Client: The target is a DUF488 domain-containing protein from Actinomycetes.

Target sequence: MKPHSLIGMGYEGVEDIASFLRRVQAYNVSTIVDVRLNPISRKRGFSKTALGNALADAGVAYVHARELGNPKWNRPGFAGPHDELVAARAMYEKAIDSADADARLDEIAATASDGIVALLCFEADEFRCHRYVLLDRLRSGRGMPAGIA

Starting nanobody, numbered sequentially: QVQLVESGGGLVQAGGSLRLSCAASGRTFSTLIMGWFRQAPGKEREFVAAIRPGGRTTYYADSVKGRFTISRDNAKNTVYLQMNSLKPEDTAVYYCAAQKDLLRAGDDPENYDYWGQGTQVTVSS

Predicted complex (target, then binder):
């Protein structure tokens, strides 16, 4: 039996791309799904093209799912007190209430049946990232196995 | 940046078998969905089969289920289509194709980024 799982990964506090790749390989991740709305980073190697190339060199697939991004105006609430976090998650749920987002989620589920998928965004703390909402939605709504990055 | 070369096509009698191969160049084969499509004269290109990078998830057109088997060997950068119980209606040019975006449907030719030149399969009655 092949354990297929869906996990989250953040790169906050990761020193460089090489350290990140070691983490990806340690968890046997076969596919990174980048859920940043704008995949741009001041941290060297973590903007879309550079990250995708580094992952490809390591045999890891990379896909950017802009449809699952968190709008910039909604990001501060994820770092806020509990009531702001709850509101930000609810706003994010509305932001991804679309046919395009649903199609991406269905394909993530299909990909996770073929290998280990990690949803990528910046925050180290998964509870403070919109990826938490995506992981919950995929696990509860599509019956996906739980995983921990 | 990925080149695909099909082989194994030819003439075969109805009821026979044929195995197509598609050799891929480039270091990213193991991260791609690989697919087979076919086109008969005067018809639109149609989906035949697809296989995800891990080799565990496969898709088939209804017209070929139970008769065709797609497989891949990531160490050899090769995808295969085993065609059994061939029928005259299977006569077509068969194309190997590769799709980078794993989060798009694998049975839609518009989602495929790289295409081979095709290999002719002719099934005589």
């Amino acid at each position: 039996m092949k354990p297929h799982s869906l996990i989250g990964m953040g790169y906050e506090g990761v020193e460089d791309i090489a350290s990140f790749l070691r983490r990806v390989q340690a968890y046997n991740v076969s596919t990174i799904v980048d859920v940043r709305l704008n995949p741009i980073s001041r941290k060297r190697g973590f903007s879309k093209t550079a990250l995708g190339n580094a992952l490809a060199d390591a045999g890891v697939a990379y896909v950017h799912a802009r449809e699952l991004g968190n709008p910039k105006w909604n990001r501060p609430g994820f770092a806020g007190p509990h009531d702001e976090l709850v509101a930000a998650r609810a706003m994010y749920e509305k932001a991804i209430d679309s046919a395009d987002a649903d199609a991406r989620l269905d394909e993530i589920a299909a990909t996770a049946s073929d290998g280990i998928v990690a949803l990528l965004c910046f925050e180290a703390d998964e509870f403070r990232c919109h990826r938490y909402v995506l992981l919950d939605r995929l696990r509860s709504g599509r019956g996906m196995p739980a995983g921990i990055a | 940046q990925v080149q695909l070369v099909e082989s194994g096509g030819g003439l075969v009698q109805a009821g026979g078998s044929l195995r197509l191969s598609c050799a891929a160049s480039g270091r990213t084969f193991s991260t791609l969905i690989m697919g087979w499509f076919r086109q008969a004269p005067g018809k639109e290109r149609e989906f035949v089969a697809a296989i995800r990078p891990g080799g565990r998830t496969t898709y088939y057109a209804d017209s070929v289920k139970g008769r065709f088997t797609i497989s891949r060997d990531n160490a050899k950068n090769t995808v295969y289509l085993q065609m059994n119980s061939l029928k005259p209606e299977d006569t077509a040019v068969y194309y190997c194709a590769a799709q980078k975006d794993l989060l798009r449907a694998g049975d839609d030719p518009e989602n495929y980024d790289y295409w081979g030149q095709g290999t002719q399969v002719t099934v005589s009655s």

Consultant: Every structure and binding effect discussed here is computed rather than measured.

Client: What does Thr31Asp in the binder's CDR1 do?

Consultant: Predicted binding is greatly reduced. Threonine rests against target Gly59, Val60 and Ala61, whereas the mutant cannot be placed reliably. A charge is probably unwelcome on this nonpolar patch.

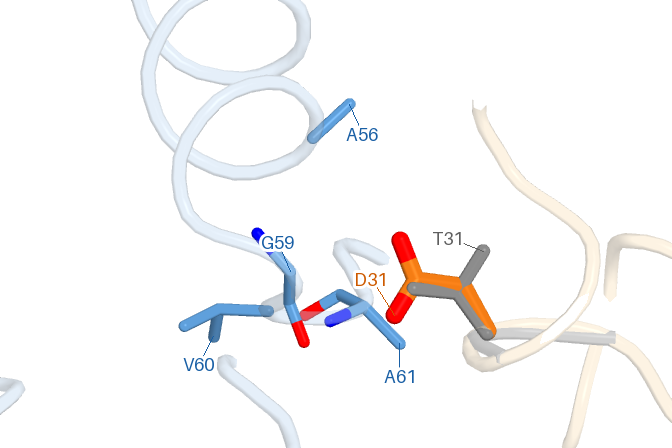
Thr31Asp overlaid on the earlier pose near target Gly59, Val60 and Ala61, with the old side chain gray, the new orange and target residues blue. Dashes in these pictures mark polar contacts in a single prediction; the description keeps to bonds found in a majority of the models.

Client: And Thr28Leu, in the same loop?

Consultant: It is expected to help, and this mutant becomes the template, the design that further mutations build on. Both side chains only graze target Ala56, so the contacts do not explain the gain.

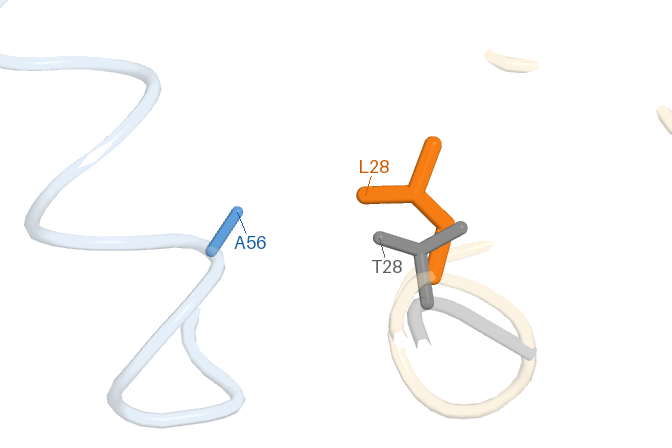
Thr28Leu beside target Ala56.

Client: What about Gly54Arg in CDR2?

Consultant: Predicted binding is improved, and Arg54 joins the template. The backbone hydrogen bond to target Asp114 persists, while the new side chain lies against that residue and target Ser30. It plausibly covers surface that glycine leaves bare.

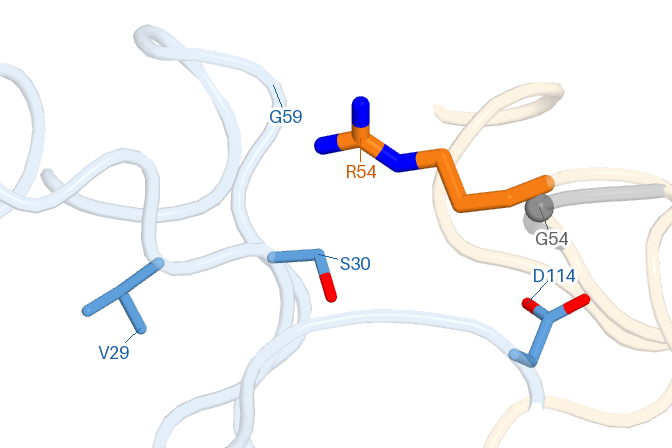
Gly54Arg with target Ser30 and Asp114.

Client: How does Gln99Asp in CDR3 fare?

Consultant: It is expected to hurt badly. Neither residue has a lasting contact with the target, so the cause may be indirect, perhaps a change in the loop's shape.

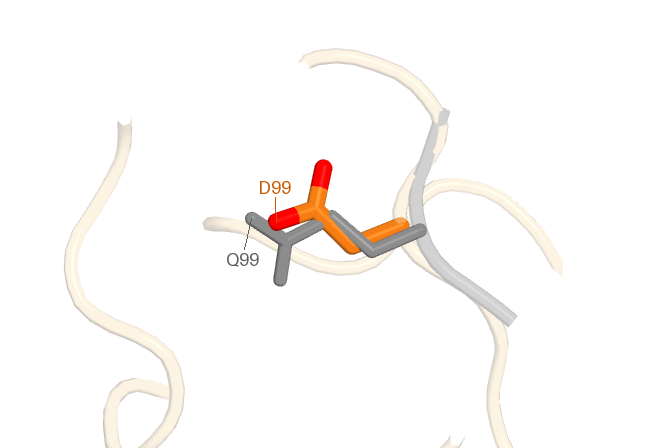
Gln99Asp, with no target residue close enough to draw.

Client: Suppose CDR2 takes Arg52Trp and Tyr59Arg together?

Consultant: The pair is expected to help, and both enter the template. Trp52 gives up arginine's salt bridge to target Glu107 and its contact with Ala110, but still hydrogen-bonds to Thr111 and sits against Thr111 and Asp114. Binder position 59 only brushes target Ala110 either way. Binder Thr57 gains hydrogen bonds to the target backbone at Ala110 and Asp114, losing its bond to Ser113. The loop may settle more snugly, though neither mutation can be credited alone.

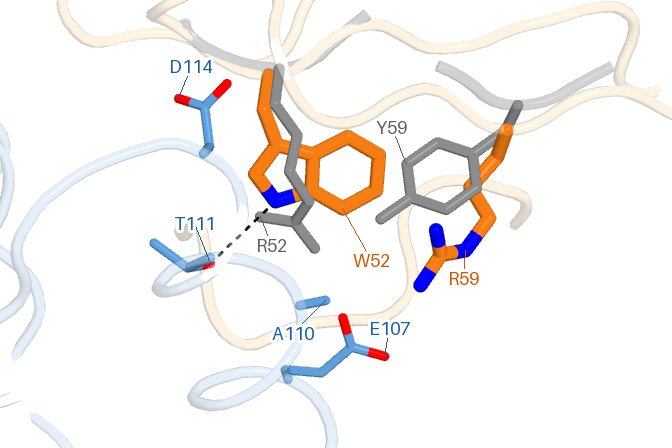
Arg52Trp and Tyr59Arg with target Glu107, Ala110, Thr111 and Asp114.

Client: Back in CDR1, what happens with Thr31Ser?

Consultant: Predicted binding is reduced. Serine still meets target Ala61 but lets go of Gly59 and Val60. Although binder Arg54 gains a hydrogen bond to the Gly59 backbone, the result suggests that threonine's methyl group supplies useful packing.

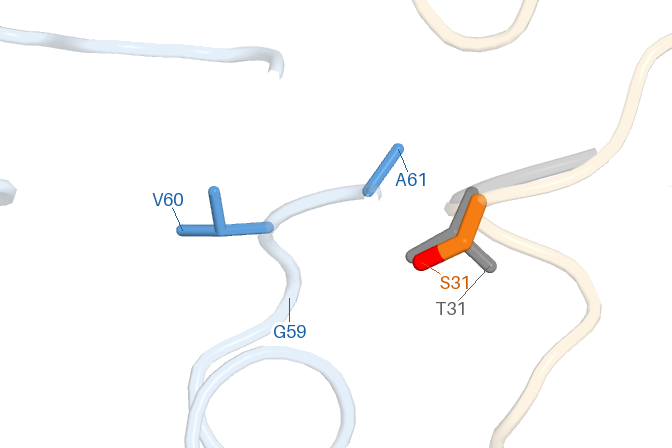
Thr31Ser with target Gly59, Val60 and Ala61.

Client: And Leu102Arg in CDR3?

Consultant: That is expected to hurt considerably. Leucine nestles against target Thr31, Ala61, Val63 and Thr111. Arginine adds a hydrogen bond to target Thr31 but loses Val63. CDR1 suffers too: binder Arg27 loses its salt bridge to target Asp57, and binder Thr31 leaves target Gly59 and Ala61. A long, charged side chain seems to fit this largely nonpolar spot poorly.

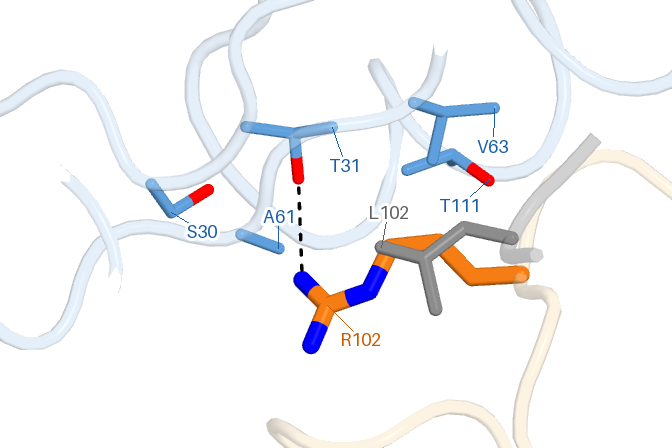
Leu102Arg among target Thr31, Ala61, Val63 and Thr111.

Client: What of Arg104Ser with Asn111Arg, also in CDR3?

Consultant: Predicted binding is sharply reduced. Serine removes a positive charge near the target's own Arg104 and only skims target Glu107. However, binder position 111, previously without a stable contact, now brings a positive charge near that same arginine. Binder Trp52 also loses target Thr111, and binder Leu102 loses target Val63. Repulsion may simply have moved while packing loosens, but the mutations' effects cannot be separated.

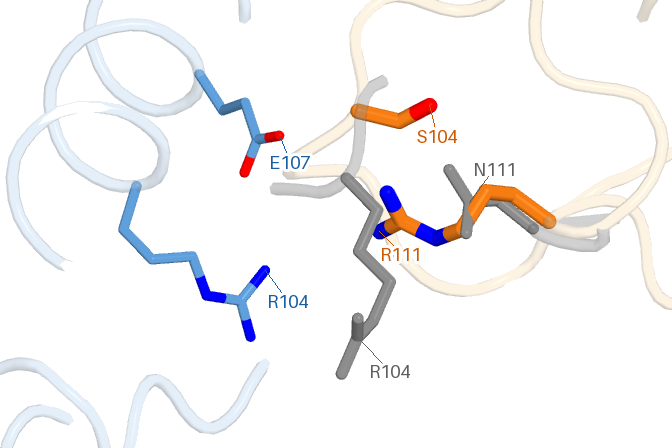
Arg104Ser and Asn111Arg near target Arg104 and Glu107.

Client: How about Arg54Pro plus Arg56Lys in CDR2?

Consultant: They are expected to hurt severely. In the template, both arginines hold target Asp114 through backbone hydrogen bonds, while the mutant has no dependable placement. Proline lacks an amide hydrogen and constrains the loop, making it a plausible culprit, though lysine may contribute.

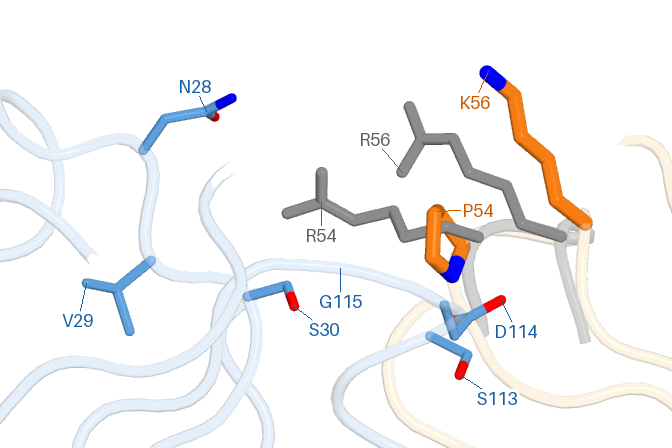
Arg54Pro and Arg56Lys overlaid on the earlier pose near target Ser30 and Asp114.

Client: What does Arg54Tyr do?

Consultant: Predicted binding is reduced. Tyrosine keeps the same contacts with target Ser30 and Asp114, so these offer no explanation. Arginine's positive charge may better suit the neighborhood of an aspartate.

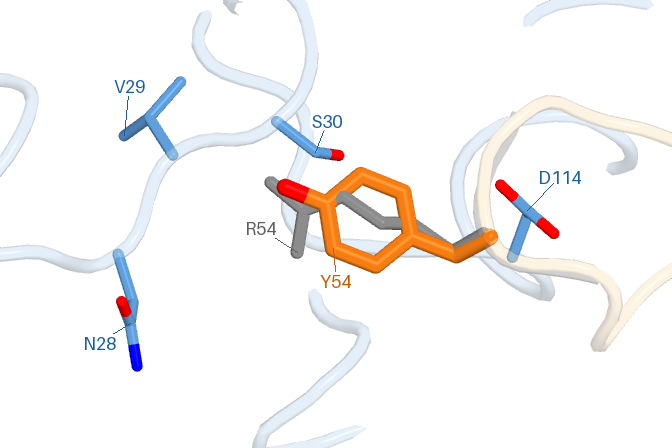
Arg54Tyr with target Asn28, Val29, Ser30 and Asp114.

Client: And Arg27Lys in CDR1?

Consultant: Predicted binding is essentially unchanged, and the template keeps arginine. The salt bridge to target Asp57 fades to a glancing contact, suggesting that this pairing contributes little.

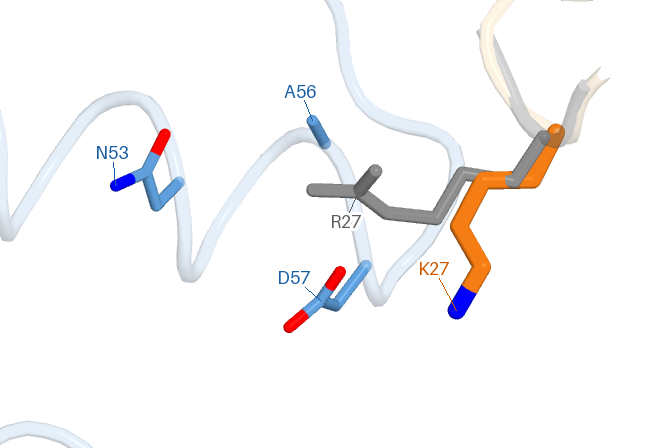
Arg27Lys near target Asn53, Ala56 and Asp57.

Client: What if Thr57Ser in CDR2 accompanies Leu103Phe in CDR3?

Consultant: This combination is expected to hurt a great deal. Ser57 holds on to target Asp114 but loses the hydrogen bond to the Ala110 backbone. Binder Leu103 sits between strands and a helix, against target Val33, Val63, Arg104, Glu107 and Ile108. Phenylalanine reaches target Thr31 and Thr111 but loses both the packing and the backbone hydrogen bond with target Arg104. The ring may be too bulky to sit as leucine does, although either mutation could be responsible.

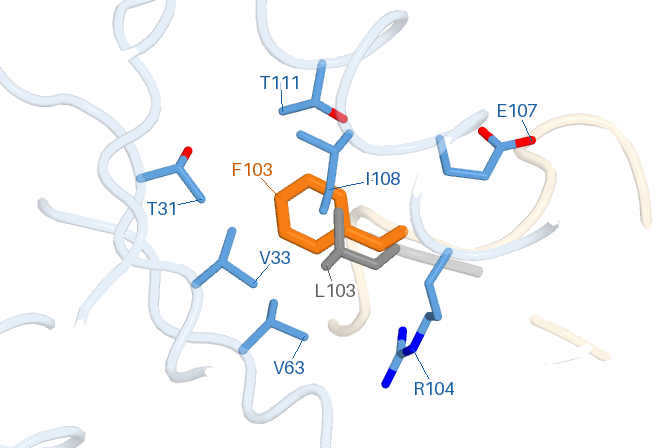
Leu103Phe among target Val33, Val63, Arg104 and Ile108.

Client: And Arg54Thr with Leu103Gln?

Consultant: Predicted binding is strongly reduced, and no trustworthy bound arrangement emerges. Threonine shortens the side chain that meets target Ser30 and Asp114, while glutamine puts a polar amide where leucine meets target Val33, Val63 and Ile108. Either could be costly.

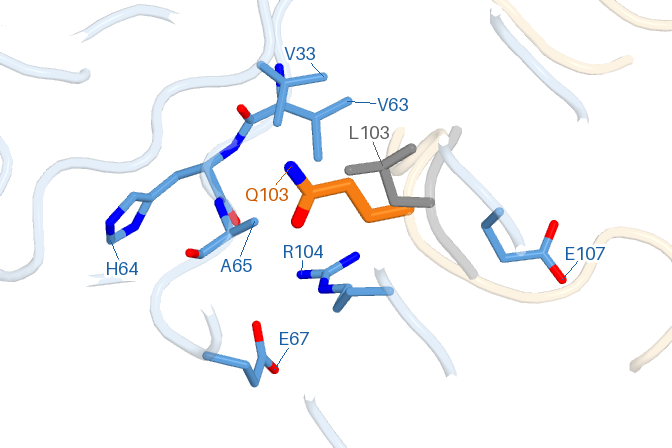
Leu103Gln overlaid on the earlier pose near target Val33, Val63, Arg104 and Glu107.

Client: How does the mutant with Leu28Phe and Arg54Tyr do?

Consultant: Its predicted binding is greatly reduced. Phe28 makes fuller contact with target Ala56 than leucine does, and Tyr54 retains target Ser30 and Asp114, so the contacts leave the drop unexplained. Arg54Tyr alone costs less, which suggests that phenylalanine adds a penalty in this pairing.

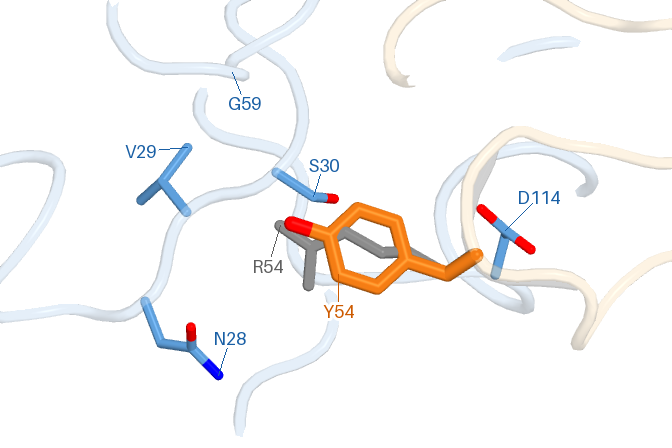
Arg54Tyr with target Ser30, Gly59 and Asp114.

Client: What about Gly55His in CDR2 with Leu103Ile in CDR3?

Consultant: Together they are expected to hurt substantially. The template's Gly55 makes a backbone hydrogen bond to target Asp114, but the mutant's position is too uncertain to assign contacts. The turn may need glycine's flexibility, or isoleucine's branch near the backbone may fit leucine's site poorly.

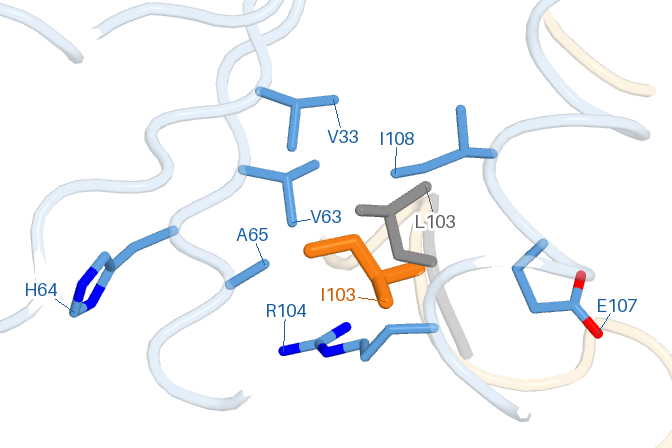
Leu103Ile overlaid on the earlier pose near target Val33, Val63 and Ile108.

Client: And Thr31Ile in CDR1 with Ala105His in CDR3?

Consultant: Predicted binding is improved, and the template takes both. Ile31 keeps target Gly59, Val60 and Ala61 and adds Ala56. His105, like alanine, hardly meets target Glu107, though binder Arg59 now forms a salt bridge with that glutamate. Better nonpolar packing at binder position 31 would fit the losses with serine and aspartate, but its effect is not isolated here.

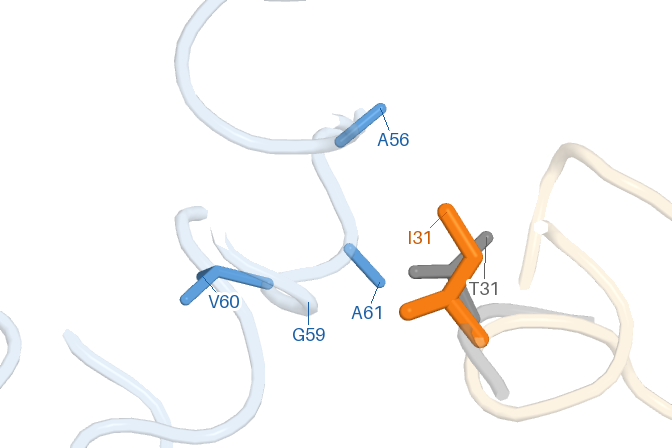
Thr31Ile with target Ala56, Gly59, Val60 and Ala61.

Client: Which design comes out best overall?

Consultant: The one carrying Thr28Leu, Thr31Ile, Arg52Trp, Gly54Arg, Tyr59Arg and Ala105His. Its predicted binding is greatly improved over the start, and its interface is modelled with confidence.

Its sequence: QVQLVESGGGLVQAGGSLRLSCAASGRLFSILIMGWFRQAPGKEREFVAAIWPRGRTTRYADSVKGRFTISRDNAKNTVYLQMNSLKPEDTAVYYCAAQKDLLRHGDDPENYDYWGQGTQVTVSS

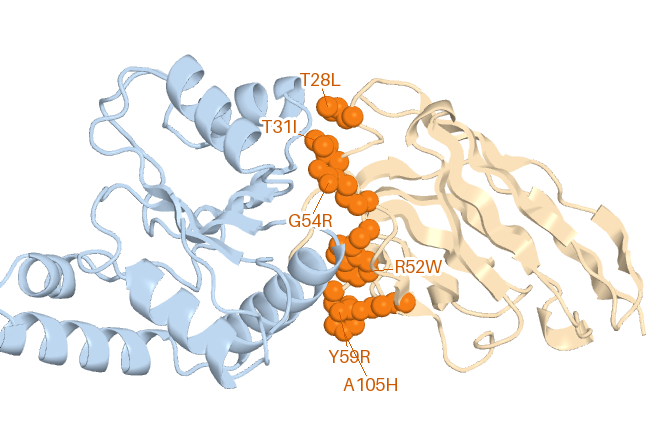
The whole final complex, with the target pale blue, the binder pale orange and side chains that differ from the start as orange spheres.

Client: So what does this target want from a binder?

Consultant: The predictions favor nonpolar packing around target Val33, Ala61, Val63 and Ile108, supplied by leucines at binder positions 102 and 103. Beside them, binder Asp101 pairs with target Arg104, and binder Arg104 with target Glu67.

In CDR2, they favor a backbone from positions 54 to 57 that hydrogen-bonds to target Asp114, with arginine at 54 and Gly55, Arg56 and Thr57 retained. Trp52 against target Thr111 and Arg59 near target Glu107 are favored as a pair. In CDR1, they favor leucine at 28 and a branched, uncharged residue at 31, with isoleucine doing best in the company of His105.

They disfavor aspartate at binder positions 31 and 99, serine at 31, tyrosine at 54 and arginine at 102. Proline at 54 and replacements for Leu103 also look risky, although that evidence comes only from double mutants.